# Tuning a minibinder against a cysteine hydrolase family protein

The starting design is a 66-residue helical minibinder that lays its first and third helices against the target, a cysteine hydrolase family protein. Every structure and outcome here is computed by a structural model, so the effects are plausible but untested by experiment.

Target sequence: MPPTAALLVIDMQNTTVALAHRAAETVAAIAGLSERARAAGVPVVTVRQQDAGMVPGTEGWRVVPELAPREGEPVVDKTTPDSFLGTGLDETLRALGVSEVIVTGFATEVCVDTTARQALSRGYDLVVVADGHTTSVRTGAETDGLVPADHSIAHCNTVYRIMGWPGRRIRVRAAADVDFAAP

Starting binder: NQEARAKKAYEIAKKVAKKAKEYYKKKGIKELTLKQAVEFAKKYLKENGKSGRIFRIVRYALKFLL

Backbone model:
């Protein structure tokens, strides 16, 4: 039996996407994947960050129009990098019979990475969508003590490709290569 | 294009962070907190004719600069 999957779309909000490296390409990859997930009956779960910079109800907090959740799709609000901590995400996924999470969103090395590792610890298999996550643009990154955006994305993808986790399956796939079983 | 606009907002945030550090250093504060940087950014951008929309993006970018 193929595993029951859910697609997580993490923190793709007007403010975060406005700062994102390769925003258009990343949004397009996630949007195409979401449409394929919906066509296959795979739940699409939208995760939204709330904090002082993204206050609920403001334009900056809203999910970008291209990725707006559809009526009836689960939406999870969080205040930490961990989409599970203090939220209903685990309960929602369990109620849907989910055993594998497919992660996309912003930011690669922060909320996406934190959520992915927590999913593994909580017993889910993992798919990281290699071109479905990104981080902030940064000019002069080395001078600012930051890893260049492309390097951070590639590094995190590499970590998941080589990571061993007994009792879990971890896959890294381009959005186009994610395969959904028919419902 | 959108990436060019994101890079411009990031560069504004860098300038604001630098000026905020200079301002608070003169007041004897050696480590700038995010709250202090955001407060400085709000005043600086308003005084330089920037809209609330750019402030919201700059506020978020400051998280990566501090």
């Amino acid at each position: 039996m193929p595993p029951t999957a859910a697609l997580l779309v993490i923190d793709m909000q007007n403010t975060t996407v406005a700062l994102a490296h390769r925003a258009a390409e990343t949004v397009a990859a996630i949007a195409g994947l979401s449409e394929r997930a919906r066509a296959a009956g795979v739940p699409v779960v939208t995760v939204r960050q709330q904090d002082a910079g993204m206050v609920p109800g403001t334009e900056g907090w809203r999910v970008v129009p291209e990725l707006a959740p559809r009526e009836g799709e689960p939406v999870v609000d969080k205040t930490t990098p961990d989409s599970f901590l203090g939220t209903g995400l685990d309960e929602t996924l369990r109620a849907l019979g989910v055993s594998e999470v497919i992660v996309t969103g912003f930011a690669t090395e922060v909320c996406v990475d934190t959520t992915a590792r927590q999913a593994l610890s909580r017993g889910y298999d993992l798919v990281v969508v290699a071109d479905g996550h990104t981080t902030s643009v940064r000019t002069g990154a080395e001078t600012d003590g930051l890893v260049p955006a492309d390097h951070s994305i590639a590094h995190c993808n590499t970590v998941y490709r080589i990571m061993g986790w007994p009792g879990r399956r971890i896959r890294v796939r381009a959005a186009a290569d994610v395969d959904f079983a028919a419902p | 294009n959108q990436e060019a606009r994101a890079k411009k907002a990031y560069e504004i945030a860098k300038k604001v962070a630098k000026k905020a550090k200079e301002y608070y250093k003169k007041k004897g504060i050696k480590e700038l907190t995010l709250k202090q940087a955001v407060e400085f950014a709000k005043k600086y951008l308003k005084e330089n004719g920037k809209s609330g929309r750019i402030f919201r993006i700059v506020r978020y970018a400051l998280k990566f600069l501090l």

On binder helix 1, Ala6, Lys7 and Tyr10 lie along the target's Val137–Thr139 loop. Binder Glu11 hydrogen-bonds to Thr139, and Lys14 forms a salt bridge with the target's Asp144. On helix 3, Ile57, Tyr60 and Ala61 cover the target helix running from Thr15 to Leu19. Binder Lys63 pairs with the target's Asp51, while Phe64 touches its Leu19, Phe106 and Ser136.

Mutations always refer to the binder. Each variant is built on the running best, initially the starting design, and compared with it.

## Helix 1 and the Val137–Thr139 loop

The Tyr10→Leu variant is predicted to bind far worse than the running best. The tyrosine rests against the target's Val137, Arg138 and Thr139, but with leucine the model cannot place the binder reliably. Leucine is hydrophobic too, so the missing feature may be the ring's broad, flat face.

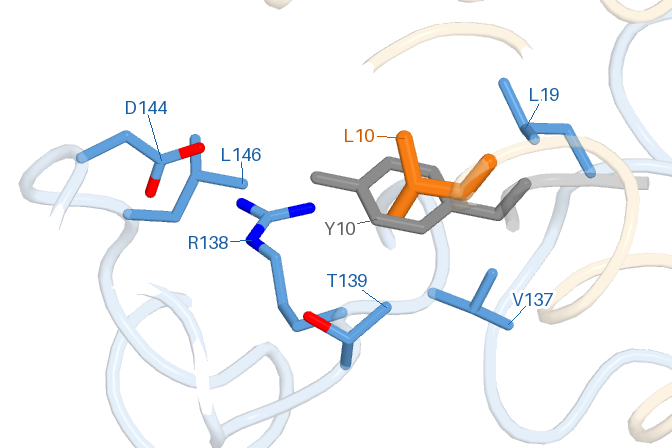
Tyr10→Leu beside target Val137, Arg138 and Thr139, with the old side chain gray, the new one orange and target residues blue. The close-ups each come from a single predicted structure, whose polar contacts are dashed; the text follows the consensus of the predictions, so the two can differ.

Next is Tyr10→His, whose predicted binding is on par with the running best. Histidine keeps a flat ring against the target's Arg138 and Thr139 and hydrogen-bonds to the backbone of Val137 and Thr139. Those bonds may compensate for its smaller surface. Tyrosine stays.

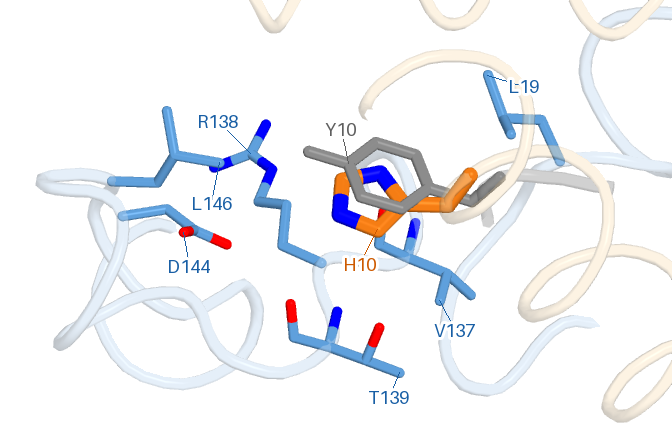
Tyr10→His with target Val137, Arg138 and Thr139.

Predicted affinity after Tyr10→Asp is sharply reduced, and no dependable bound arrangement emerges. A negative charge might look attractive near the target's Arg138, but aspartate is short and costly to take out of water. Like leucine, it has no ring to lay along the loop.

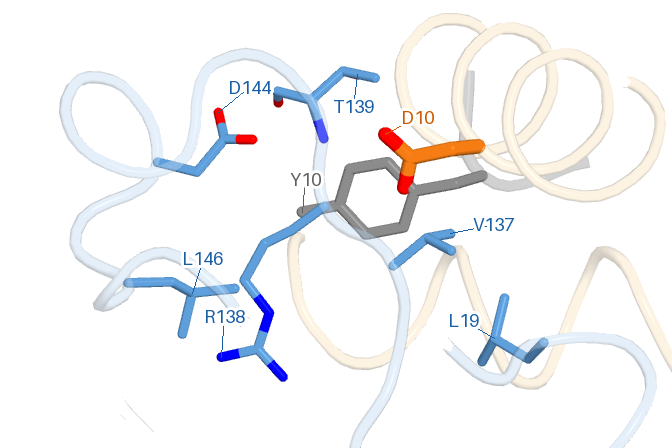
Tyr10→Asp, overlaid on the earlier design's pose, near target Val137, Arg138 and Thr139.

## Helix 3 and the surface around Phe106

Following Phe64→Lys, the target is expected to be bound worse than by the running best. Lysine still touches the target's Ser136 but gives up phenylalanine's contacts with Leu19 and Phe106. It also puts a positive charge near Arg138. Lost hydrophobic contact and charge repulsion probably both contribute.

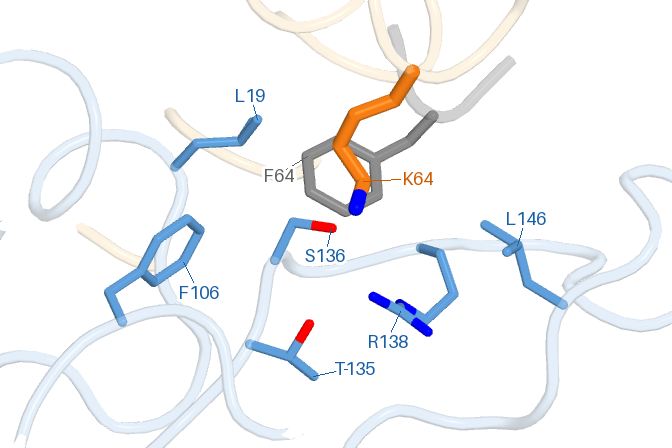
Phe64→Lys among target Leu19, Phe106, Ser136 and Arg138.

With Phe64→Trp, predicted binding improves. The indole keeps contact with the target's Ser136 and trades Leu19 and Phe106 for Ala107, Glu109, Val110 and Arg138, suggesting that this site has room for a larger ring. Elsewhere, binder Arg56 gains a hydrogen bond to the target's Thr15. This variant becomes the running best.

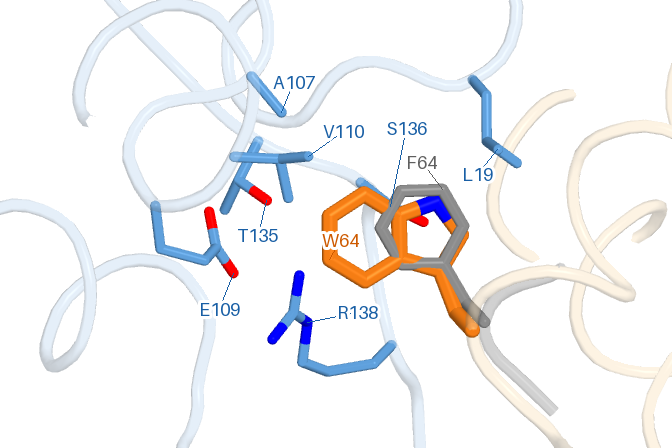
Phe64→Trp with target Ala107, Glu109, Val110, Ser136 and Arg138.

The Tyr60→Leu variant is also judged a better binder by the model. Tyrosine touches the target's Thr15, Thr16 and Met54 and, in the running best, hydrogen-bonds to Asp51. Leucine keeps the threonines and exchanges the other partners for Leu19 and Phe106.

A compact aliphatic side chain seems to fit this hydrophobic patch better. The gain comes despite losing the Asp51 bond, along with those from binder Glu3 to the target's Arg22 backbone and from binder Arg56 to Thr15. Leu60 is carried forward with Trp64.

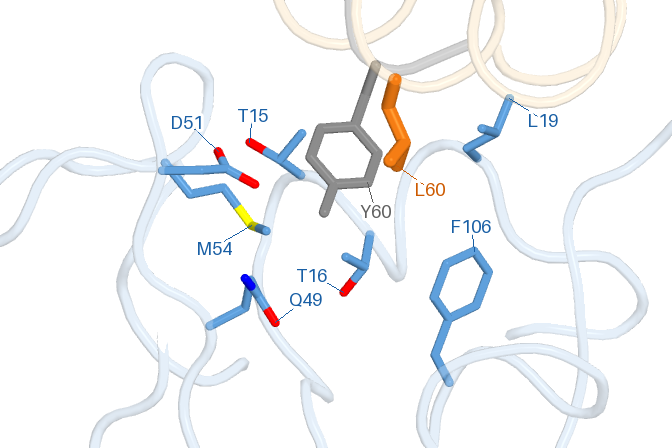
Tyr60→Leu among target Thr15, Thr16, Leu19, Asp51, Met54 and Phe106.

## Across both contact helices

For Tyr10→Trp, computed binding is about level with the running best. Tryptophan preserves the contacts with the target's Val137, Arg138 and Thr139 and extends to Leu146, while binder Gln2 picks up the target's Ala23. This fits the idea that position 10 wants an aromatic ring, though the extra reach brings no clear benefit here. Tyrosine is retained.

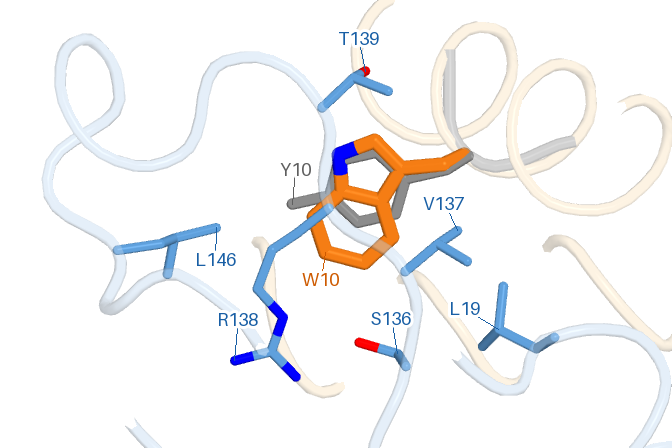
Tyr10→Trp beside target Val137, Arg138, Thr139 and Leu146.

Predicted affinity after Gln2→Val/Lys14→His/Trp64→Thr falls steeply, and the model finds no convincing pose. In the running best, Gln2 hydrogen-bonds to the target backbone at Val17, Ala18 and Ala20, and Lys14 binds Asp144 and the Thr139 backbone. Trp64 now sits against the target's Phe106, Ala107 and Ser136, with a hydrogen bond to Glu109.

Valine's side chain cannot hydrogen-bond, histidine is shorter than lysine and mostly neutral, and threonine is much smaller than tryptophan. Any of these could hurt, and this variant cannot separate them.

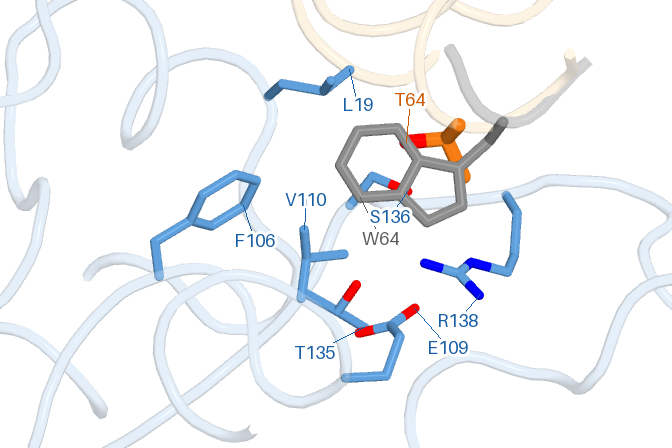
Trp64→Thr, overlaid on the earlier design's pose, near target Phe106, Glu109 and Ser136.

Following Tyr10→Trp/Arg56→Met/Ile57→Thr, the target is predicted to be bound about as well as by the running best. Trp10 again reaches the target's Leu146, though it drops Thr139. Met56 settles against the target's Gly53, and Thr57 keeps isoleucine's contacts with Ala18 and Leu19, perhaps because both are beta-branched. The set is not kept.

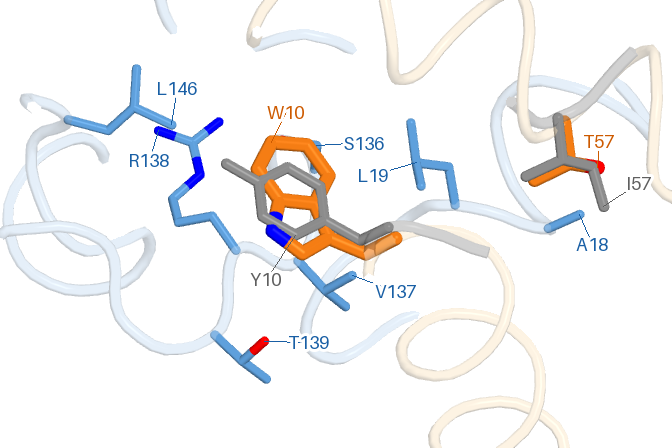
Tyr10→Trp and Ile57→Thr with target Ala18, Leu19, Val137, Arg138 and Leu146.

With Arg56→Met alone, modelled binding is essentially unaffected. Arginine only grazes the target's Thr15, Gly53 and Gly60, whereas methionine rests on Gly53. Exchanging one peripheral contact for another apparently matters little, so arginine remains.

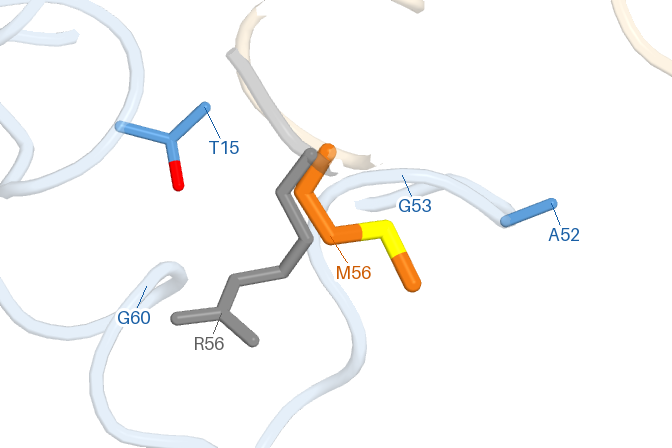
Arg56→Met near target Thr15, Gly53 and Gly60.

## On and off the binding face

The Lys19→Leu variant is judged equivalent to the running best in predicted binding. Neither side chain at this helix 1 position makes a lasting contact with the target, which probably explains the indifference. It is not adopted.

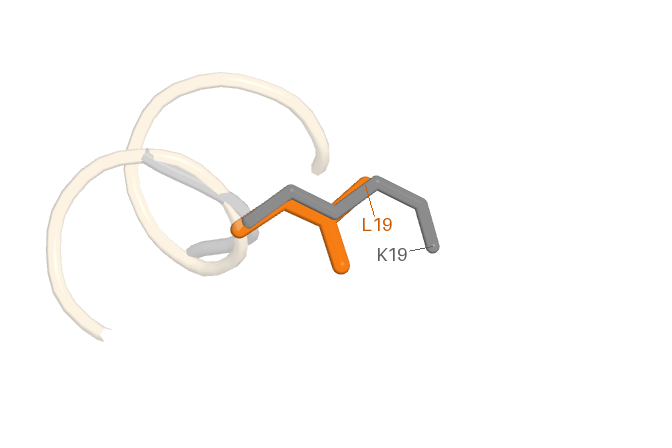
Lys19→Leu on the binder, with no target residue near enough to draw.

For Gln2→Lys/Arg59→Lys/Trp64→Leu, predicted binding is far weaker than that of the running best, with no trustworthy placement of the binder. The variant removes Gln2's backbone-binding amide, the arginine lying against the target's Ala52 and Gly53, and the indole that bonds to Glu109. Losing the ring is a reasonable suspect given the Phe64→Lys result, but the other mutations could share the blame.

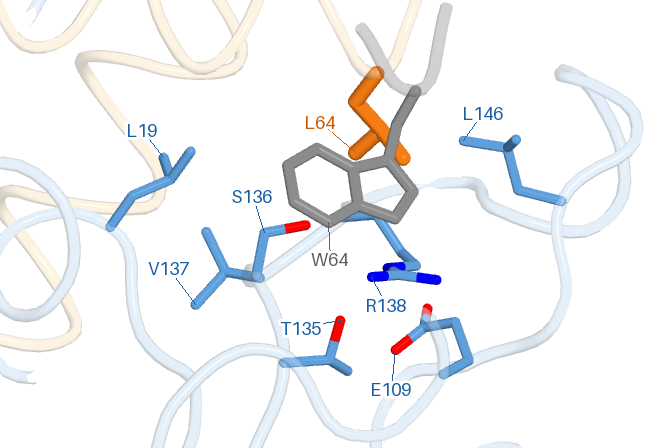
Trp64→Leu near target Leu19, Glu109, Ser136 and Arg138.

Predicted affinity after Tyr10→Trp/Ile54→Met/Arg56→Met is improved. Trp10 covers the target's Val137, Arg138, Thr139 and Leu146 and now hydrogen-bonds to the Thr139 backbone. Met56 touches the target's Gly53, while binder position 54 has no steady target contact before or after. Binder Gln2 gains the target's Ala23, and Lys7 loses Val137.

Tyr10→Trp and Arg56→Met are each neutral alone, and Ile54→Met is never tried alone. It might subtly adjust how the helices sit, but the contacts do not settle where the gain comes from. All three mutations enter the running best.

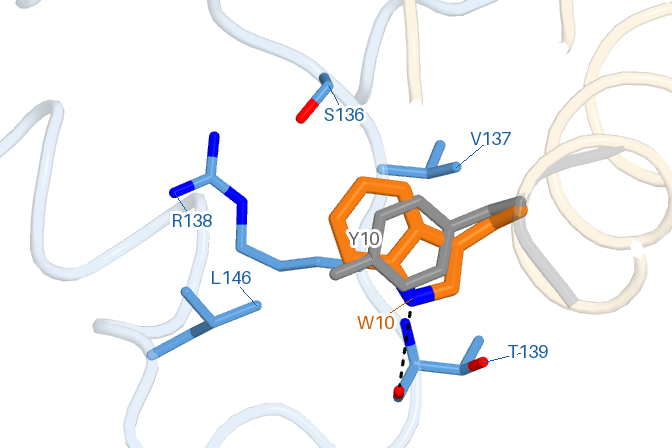
Tyr10→Trp against target Val137, Arg138, Thr139 and Leu146.

Following Trp64→His, the target is expected to be bound far worse than by the running best. Histidine still touches the target's Phe106 and Ser136 and hydrogen-bonds to the latter, but loses Leu19, Ala107 and the bond to Glu109. A small polar ring, tolerated at position 10, appears unable to supply the hydrophobic bulk wanted here. Tryptophan stays.

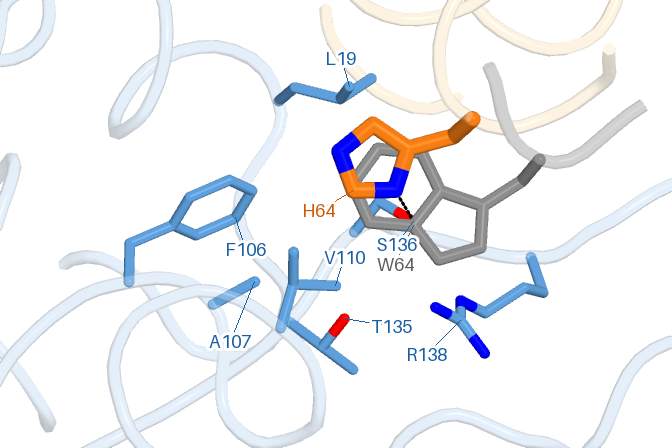
Trp64→His among target Leu19, Phe106, Ala107 and Ser136.

When Lys19→Leu is repeated on the updated running best, predicted binding is again unaffected. The position still has no stable contact with the target, and lysine is kept.

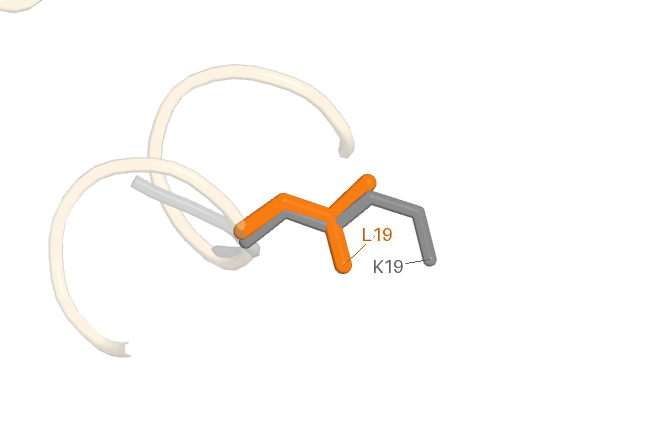
Lys19→Leu, with no target residue within drawing range.

## What this target wants from a binder

The best design overall carries Tyr10→Trp/Ile54→Met/Arg56→Met/Tyr60→Leu/Phe64→Trp. It is predicted to bind far better than the starting design, with a confidently modelled interface.

Final binder: NQEARAKKAWEIAKKVAKKAKEYYKKKGIKELTLKQAVEFAKKYLKENGKSGRMFMIVRLALKWLL

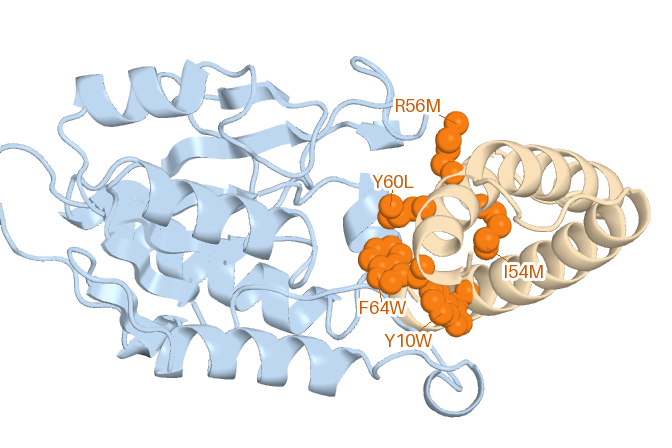
The final complex, with the target pale blue, the binder pale orange and side chains that differ from the start as orange spheres.

The predictions favor an interface carried by binder positions 10, 60 and 64. Position 10 wants a flat ring along the target's Val137–Thr139 loop, with tyrosine, histidine and tryptophan comparable as single changes. Position 60 prefers leucine to tyrosine against the target's Thr15, Thr16, Leu19 and Phe106. Position 64 does best with tryptophan, which offers a large hydrophobic face and a hydrogen bond to the target's Glu109.

Around these, the modelled interface retains binder Gln2's backbone bonds, Glu11's bond to target Thr139, and the salt bridges from Lys14 and Lys63 to target Asp144 and Asp51, though none is tested in isolation. Binder positions 19 and 56 tolerate the swaps tried. The predictions argue against leucine or aspartate at position 10, and against a smaller or positively charged side chain at position 64.